# Redesigning a minibinder for an HTH arsR-type domain-containing protein

The target was an HTH arsR-type domain-containing protein.

Target sequence: MENNSCIRQQADIEQIDRCKESVSELDESFDYLANGLSLVGNSVRLKILYLLFIEKRLCVCDLSDILGMNISAISQHLRKMKDRNLLETERDAQTIFYSLTAEYEKLLNPFFEILDKNKILETI

Starting minibinder: GEETEEERRRRRRRRLRFLALLALLAGGIAFLSGPDDEEVGERHAEQMIRLAKSMAREAREEGDDPEYERAMDQYAEFFEEALEKRRRRRAA

In silico complex, binder last:
Amino acid sequence: MENNSCIRQQADIEQIDRCKESVSELDESFDYLANGLSLVGNSVRLKILYLLFIEKRLCVCDLSDILGMNISAISQHLRKMKDRNLLETERDAQTIFYSLTAEYEKLLNPFFEILDKNKILETI
Amino acid sequence: GEETEEERRRRRRRRLRFLALLALLAGGIAFLSGPDDEEVGERHAEQMIRLAKSMAREAREEGDDPEYERAMDQYAEFFEEALEKRRRRRAA
Repeated sequence: MENNSCIRQQADIEQIDRCKESVSELDESFDYLANGLSLVGNSVRLKILYLLFIEKRLCVCDLSDILGMNISAISQHLRKMKDRNLLETERDAQTIFYSLTAEYEKLLNPFFEILDKNKILETI
Repeated sequence: GEETEEERRRRRRRRLRFLALLALLAGGIAFLSGPDDEEVGERHAEQMIRLAKSMAREAREEGDDPEYERAMDQYAEFFEEALEKRRRRRAA
């Protein structure tokens, strides 16, 4: 018979119950924030957002060449971000260009301005 | 090398500023992703405004990073404009 892999002297039932209640009351908030954060908490997606911040619009071929990734992988990231309204598209002749939506550009601008000056990476 | 008291204070200040920057970014994503009519979203935006203004004031008093001060002012404006827009839609 296998013993318990977790050892403690005594469970604090009141503490456990309080913590359960607290987590339950915040459950929807955690999901809400986690979904938003997961969108930009990916290195490839963050790089795409940065490139669109500096170049304003790019097609999937440009992103593939710049990032050294195949078009299928880039397209999956672009679709995810477009579905969440981070990106919008425009057609110019036969090419589809991606750009930041206005609201997300305003949100990301101060962050990328600081990052572009390399202050974040040097201080961490 | 041996870290001086001033170097330690400066490093802590930079870390706190970075955490505030991340909180404002995450808060903005949460705000833009949320429903337009939630009172929680408005309370959230008010908290973000207070954070941004507090960090801008701190940076202004230290005088050591004008770009950070500007970024914090921009985040305060972002949330103020977004909150105003939601309030106008409700009043209409």

Nothing was measured in a lab: every structure was computed, and each effect was judged from the predicted interface.

1. The first mutant made a single swap in the starting design, R14A, and predicted affinity increased. Arg14, on the binder's first helix, had only grazed target Thr123, whereas alanine rested against it. Elsewhere, binder Arg15 reached target Ile124, binder Val40 met target Glu28, and binder Phe31 gained a backbone hydrogen bond to target Tyr32. Removing a long, charged side chain may have let the helix settle closer. This mutant became the template, the design on which further swaps were made.

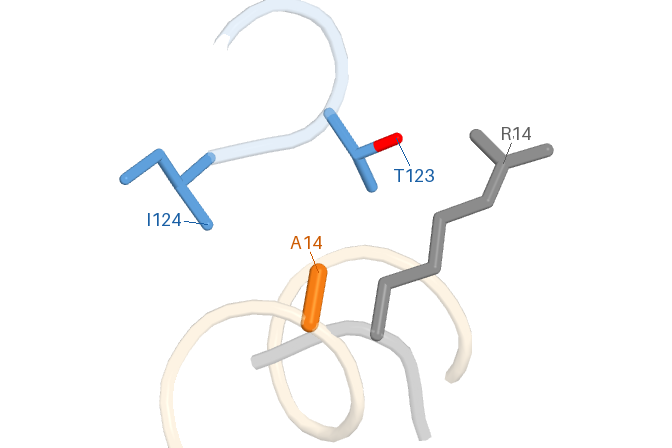
R14A beside target Thr123 and Ile124, with the old side chain in gray, the new one in orange and target residues in blue. Here and below, any dashes link polar atoms that lie close in one sampled model; a bond that most other predictions lack is treated as absent in the text.

2. Combining R11E, A14M, H44Q and Y68L decreased predicted affinity sharply. In the template, binder His44 on the second helix had lain against target Ser29 and Tyr32 and hydrogen-bonded to the serine. Binder Ala14 had sat on target Thr123, while Arg11 and Tyr68 hardly reached the target. Losing the ring at 44 or restoring bulk at 14 could have hurt, but the mutant gave no reliable complex to inspect. The template was kept.

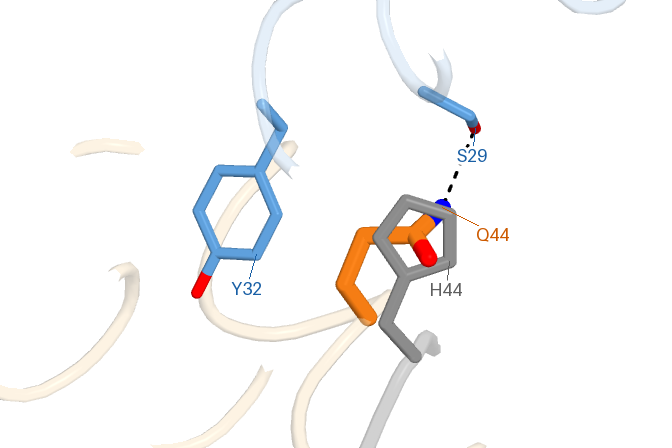
H44Q with target Ser29 and Tyr32.

3. With S33Q, H44F, D65N and A71S, predicted affinity increased. Binder Ser33 had made little contact, but the longer glutamine lay against target Leu39 and Arg84 and hydrogen-bonded to Tyr104 and Arg84, including the arginine's backbone. Binder Phe44 traded the histidine's contacts for hydrophobic packing on target Leu33. In a binder loop, Asn65 formed a hydrogen bond to target Asn118, where aspartate had found no steady partner. On the third helix, Ser71 kept alanine's contact with target Ile114 and also met Pro110, bonding to its backbone. The added hydrogen bonds plausibly helped, though no swap could be credited alone. All four entered the template.

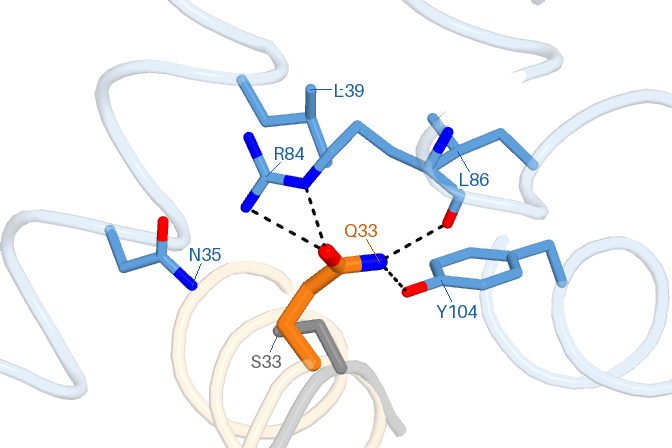
S33Q among target Asn35, Leu39, Arg84, Leu86 and Tyr104.

4. A30Q on its own decreased predicted affinity. Glutamine at this first-helix position leaned on target Tyr32, just as alanine had. That tyrosine lost its contact with binder Pro35 and gained one with binder Phe44. These shifts did not clearly explain the result, but a larger polar side chain that gained no hydrogen bond may have been awkward so close to the target helix. The swap was dropped.

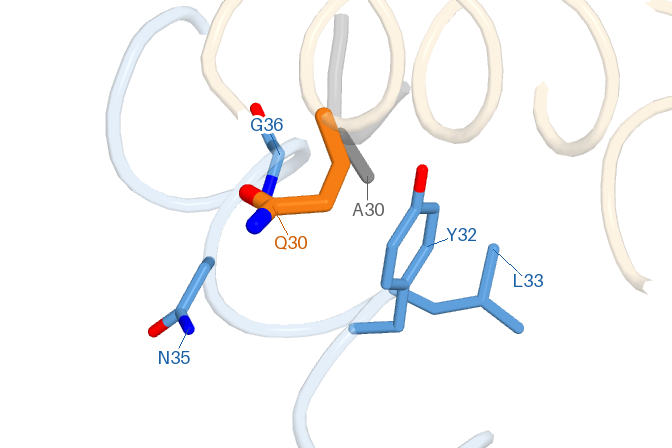
A30Q facing target Tyr32, Leu33, Asn35 and Gly36.

5. The next mutant carried R11F, Q33F, S71M and Q74D, and its predicted affinity decreased steeply. No dependable binding mode emerged, leaving only the old contacts as clues. Phenylalanine could not reproduce the side-chain hydrogen bonds from binder Gln33 to target Arg84 and Tyr104, and methionine lacked the hydroxyl with which binder Ser71 could bond to the backbone of target Pro110. Q74D put a charge where glutamine had touched that same proline, while binder position 11 was peripheral. None of the swaps was retained.

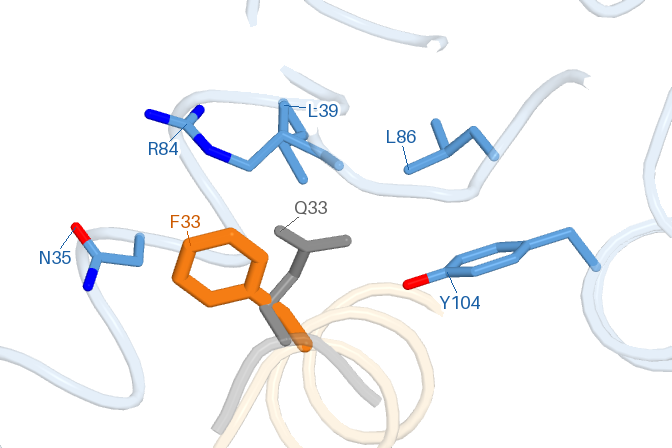
Q33F with target Leu39, Arg84 and Tyr104 and their neighbors.

6. I29L, L32Y, G41V and S71W together brought a large decrease in predicted affinity, and the binder could not be placed with confidence. Its Ile29 had nestled among target Gly36, Leu39, Val40, Tyr104 and Leu107, where even leucine's different branching might matter. The other swaps all added bulk: at 32 against target Glu103 and Tyr104, at 41 near target Tyr32, and at 71 against target Pro110 and Ile114. Crowding was a plausible cause, and the template stood.

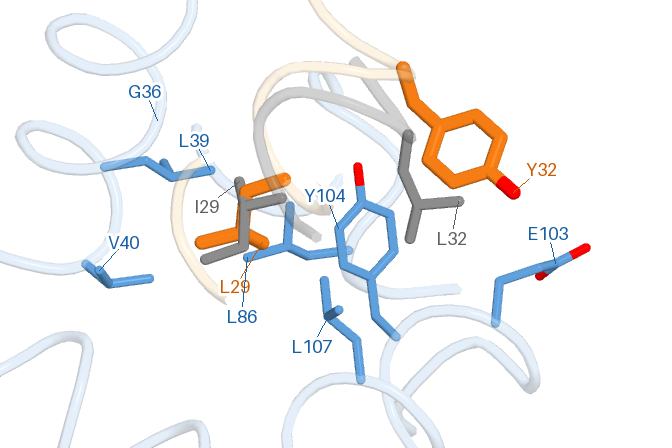
I29L and L32Y near target Gly36, Leu39, Val40, Glu103, Tyr104 and Leu107.

7. For R11Y, L21I, L25K and G41F, predicted affinity decreased greatly. Binder Leu25 had lain on target Leu107 and Phe111, and binder Leu21 on target Phe111 and Ile114. Burying lysine's charge in that oily patch would be costly, and phenylalanine at binder position 41 may have lacked room beside target Tyr32. Binder Arg11 had merely skimmed the end of the target chain. With no trustworthy complex, these remained inferences, and the mutant was set aside.

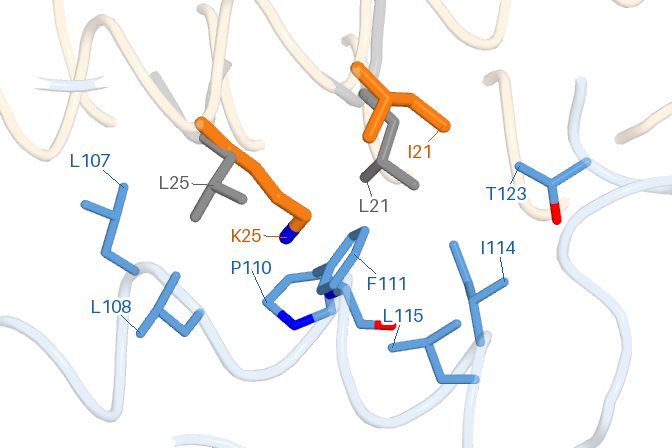
L25K and L21I opposite target Leu107, Phe111 and Ile114.

8. Swapping in R15T, V40I, G41D and F78D decreased predicted affinity by a wide margin, leaving no credible bound structure. Binder Phe78, on the third helix, had covered target Lys106 and Leu107, and a short, charged aspartate would be a poor substitute against the leucine. Binder Arg15 had touched target Ile124, binder Val40 had touched target Glu28, and binder Gly41 had been close to target Tyr32, so the damage could have come from several places. The template did not change.

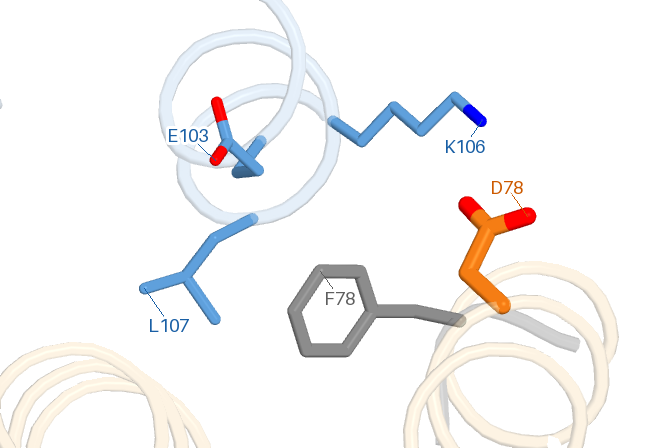
F78D alongside target Glu103, Lys106 and Leu107.

9. F18N, L21E, L25N and E67T came next, and predicted affinity decreased drastically. Binder Phe18, Leu21 and Leu25 had formed a hydrophobic stripe along the first helix, with Phe18 on target Ile120, Leu121 and Ile124 and the leucines spanning target Leu107, Phe111 and Ile114. Turning the whole stripe polar probably removed much of the drive to bury this surface, although no reliable complex was available to confirm it. Binder Glu67, which had hydrogen-bonded to target Asn118, was lost too. The swaps were discarded.

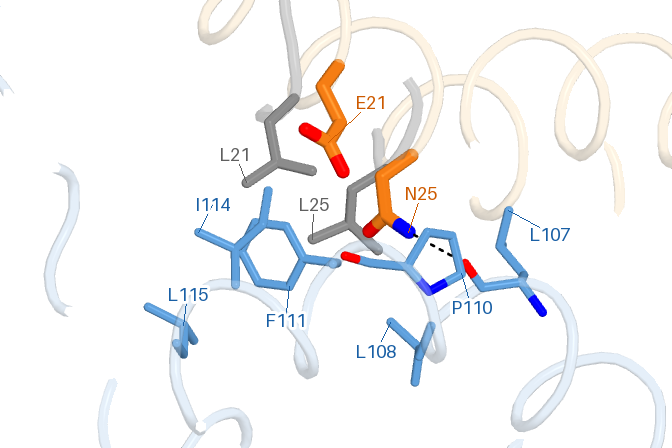
L25N and L21E across from target Leu107, Phe111 and Ile114.

10. The set I29V, A30G, V40A and Y75F increased predicted affinity. Binder Val29 kept all of isoleucine's partners, Gly30 only brushed target Tyr32, Asn35 and Gly36, and binder Ala40 still touched target Glu28. Binder Phe75 gave up tyrosine's hydrogen bond to the backbone of target Leu107, but stayed on Leu107 and Pro110 and added Phe111. New contacts joined binder Leu25 to target Val40, binder Gly41 to target Tyr32 through a backbone hydrogen bond, and binder Arg43 to target Glu28 through a salt bridge. Binder Glu38 no longer sat close to the like charge of Glu28, although binder Pro35 and Ser71 lost touch with target Tyr32 and Ile114, respectively. Every swap trimmed a side chain, which may have allowed a closer fit. The mutant became the new template.

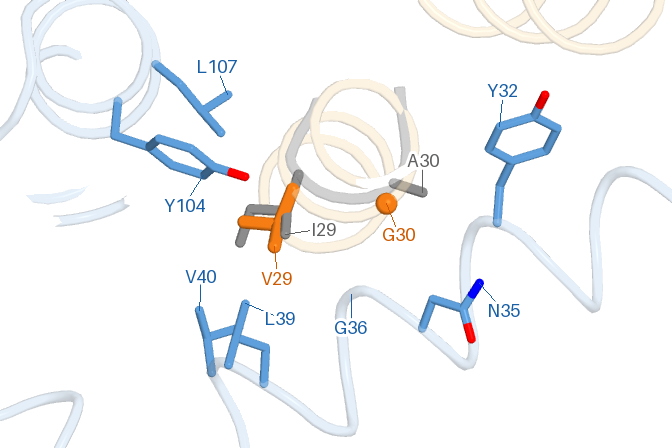
I29V and A30G against target Tyr32, Gly36, Leu39, Val40, Tyr104 and Leu107.

11. When A14F, L32I, S71V and F75Y were introduced, predicted affinity decreased. Binder Phe14 spread from target Thr123 onto Ile120 and Ile124, and binder Ile32 kept leucine's partners. Binder Val71 reached target Ile114 but lost the hydrogen bond to Pro110, while binder Tyr75 regained its bond to target Leu107 and left Phe111. A salt bridge formed between binder Glu67 and target Lys117, but binder Arg15, Leu25 and Asn65 parted from target Ile124, Val40 and Asn118, respectively. Larger side chains may have gained local contacts at the expense of the overall fit. The template was kept.

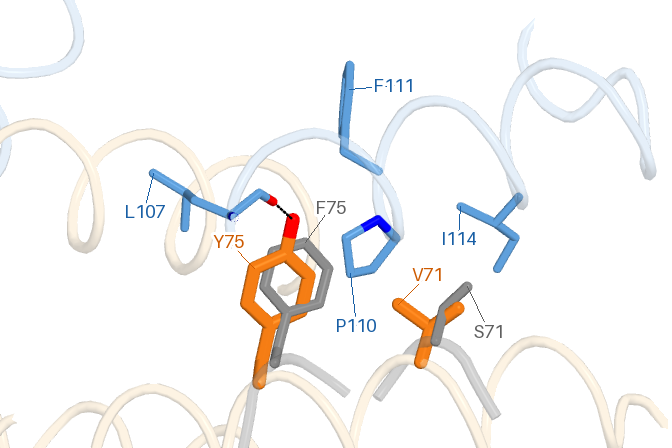
F75Y and S71V with target Leu107, Pro110, Phe111 and Ile114.

12. The lone swap L21S left predicted affinity about the same. Serine still touched target Phe111 but no longer reached Ile114. Binder Ser71 picked up that isoleucine, and binder Phe18 gained target Phe111 and Leu115. Meanwhile, binder Leu25 lost target Val40, and binder Glu67 lost its bond to target Asn118. Neighbors apparently covered for the missing leucine, suggesting that this part of the stripe could accept a small polar residue. The template retained Leu21.

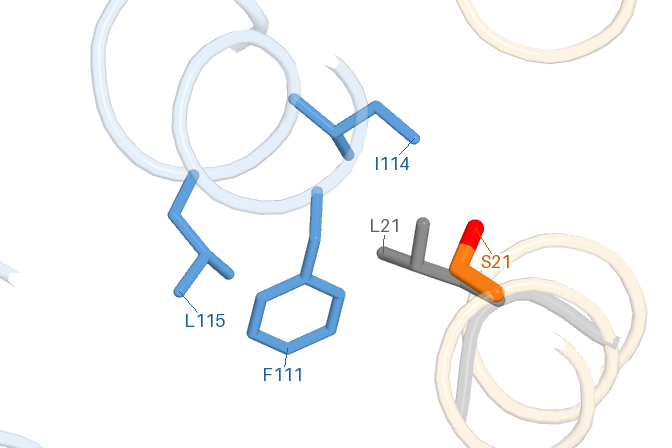
L21S next to target Phe111, Ile114 and Leu115.

13. With E38M, predicted affinity was essentially unchanged. Glu38 sat in a binder loop and only grazed target Tyr32, and methionine found no lasting contact. The position seemed too peripheral in this template for either charge or hydrophobicity to count for much, and the swap was not carried forward.

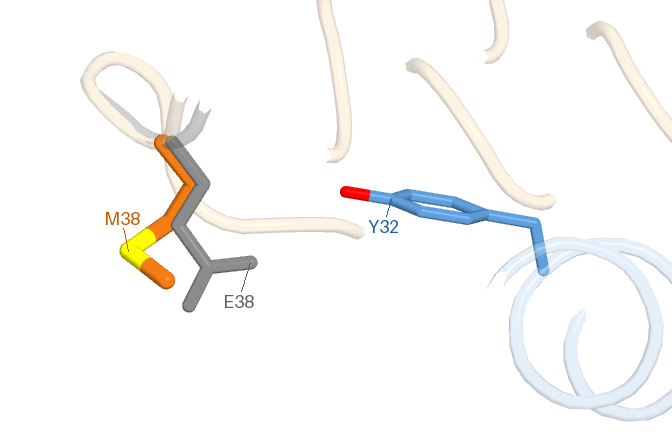
E38M and target Tyr32.

14. A mutant bearing L21Q, G30K, E38Y and F75Y showed a large decrease in predicted affinity and no convincing bound arrangement. Binder positions 21 and 38 had each tolerated a different swap, so suspicion fell more on the others. Lysine at 30 put a long, charged chain where glycine had sat near target Tyr32, Asn35 and Gly36, and where glutamine had already been unfavorable. Binder Tyr75 may also have forfeited the contact with target Phe111. The template stayed as it was.

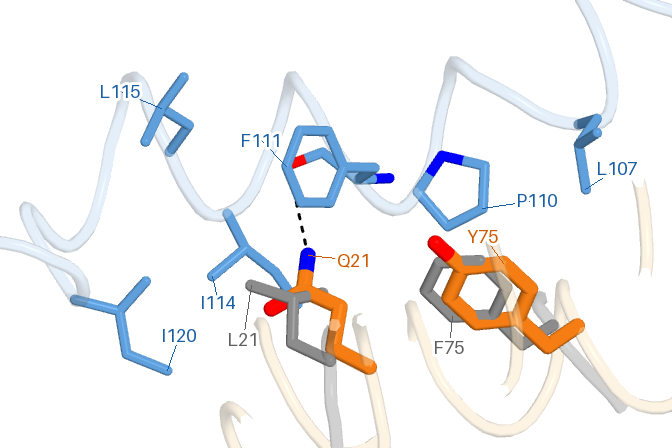
F75Y and L21Q around target Leu107, Pro110, Phe111 and Ile114.

15. Q33T, made alone, decreased predicted affinity. Binder Gln33 had rested on target Leu39 and Arg84 and hydrogen-bonded to Arg84 and Tyr104, whereas threonine scarcely reached any of them. A new hydrogen bond from binder Gln74 to target Asn109 did not make up the difference. Since serine had also fallen short of these partners, the site appeared to need length as well as polarity. Gln33 stayed.

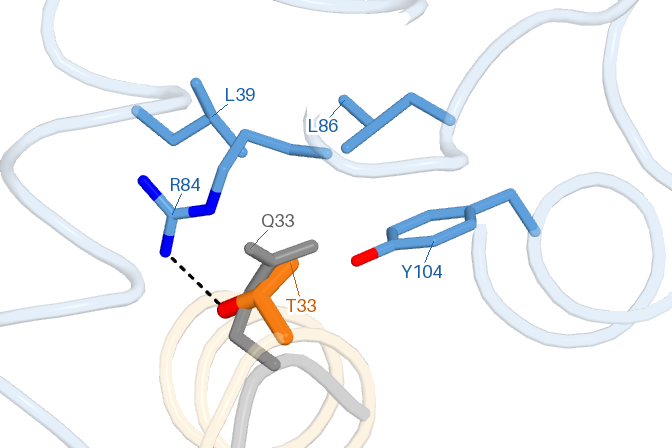
Q33T amid target Leu39, Arg84, Leu86 and Tyr104.

16. After A23D, V29R, L32R and E81P, predicted affinity decreased severely, and no reliable complex was obtained. Binder Val29 had occupied the largely hydrophobic site around target Leu39, Val40 and Leu107, an unlikely home for arginine. Further charges replaced binder Leu32, which had lain on target Glu103 and Tyr104, and binder Ala23, near target Leu33. Proline at 81 removed a salt bridge to target Lys106 and may have distorted the third helix. Any of these could have contributed, and none was kept.

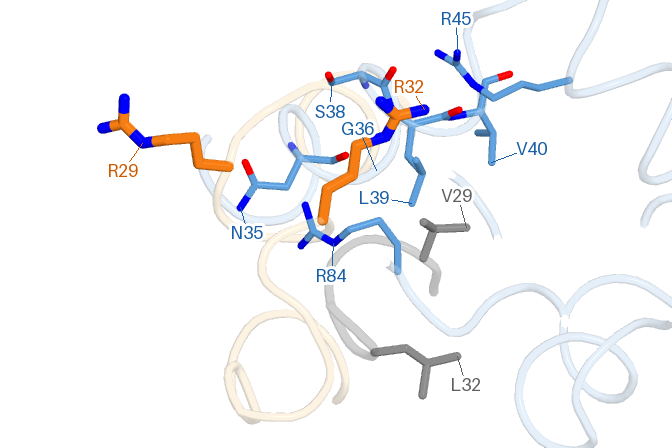
V29R and L32R, overlaid on the template's pose, with target Asn35, Gly36, Ser38, Leu39, Val40, Arg45 and Arg84.

The best design overall was mutant 10, whose predicted affinity was far above that of the start. It carried R14A, I29V, A30G, S33Q, V40A, H44F, D65N, A71S and Y75F.

Final sequence: GEETEEERRRRRRARLRFLALLALLAGGVGFLQGPDDEEAGERFAEQMIRLAKSMAREAREEGDNPEYERSMDQFAEFFEEALEKRRRRRAA

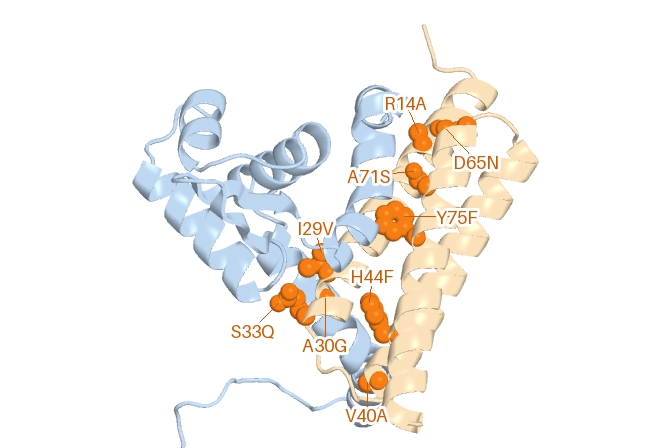
The whole final complex, with the target in pale blue, the binder in pale orange and side chains that differ from the start as orange spheres.

Against this target, the predictions favored a hydrophobic core of binder Phe18, Leu25, Val29, Leu32, Phe75 and Phe78, covering target Leu39, Val40 and the stretch from Glu103 to Ile124, with binder Phe44 on target Ser29, Tyr32 and Leu33. Around it, they favored polar side chains of suitable reach. The clearest case was binder Gln33, bonding to target Arg84 and Tyr104. Binder Ser71 on the backbone of target Pro110 and binder Asn65 on target Asn118 fitted the pattern, though they, like the core, were tested only in groups.

The predictions also favored small residues at binder positions 14, 30 and 41, while tolerating serine at 21 and methionine at 38. They argued against shortening Gln33 or enlarging position 30 and, on the weaker evidence of combined swaps, against bulk at 14, 41 or 71 and charges at 25, 29, 32 or 78.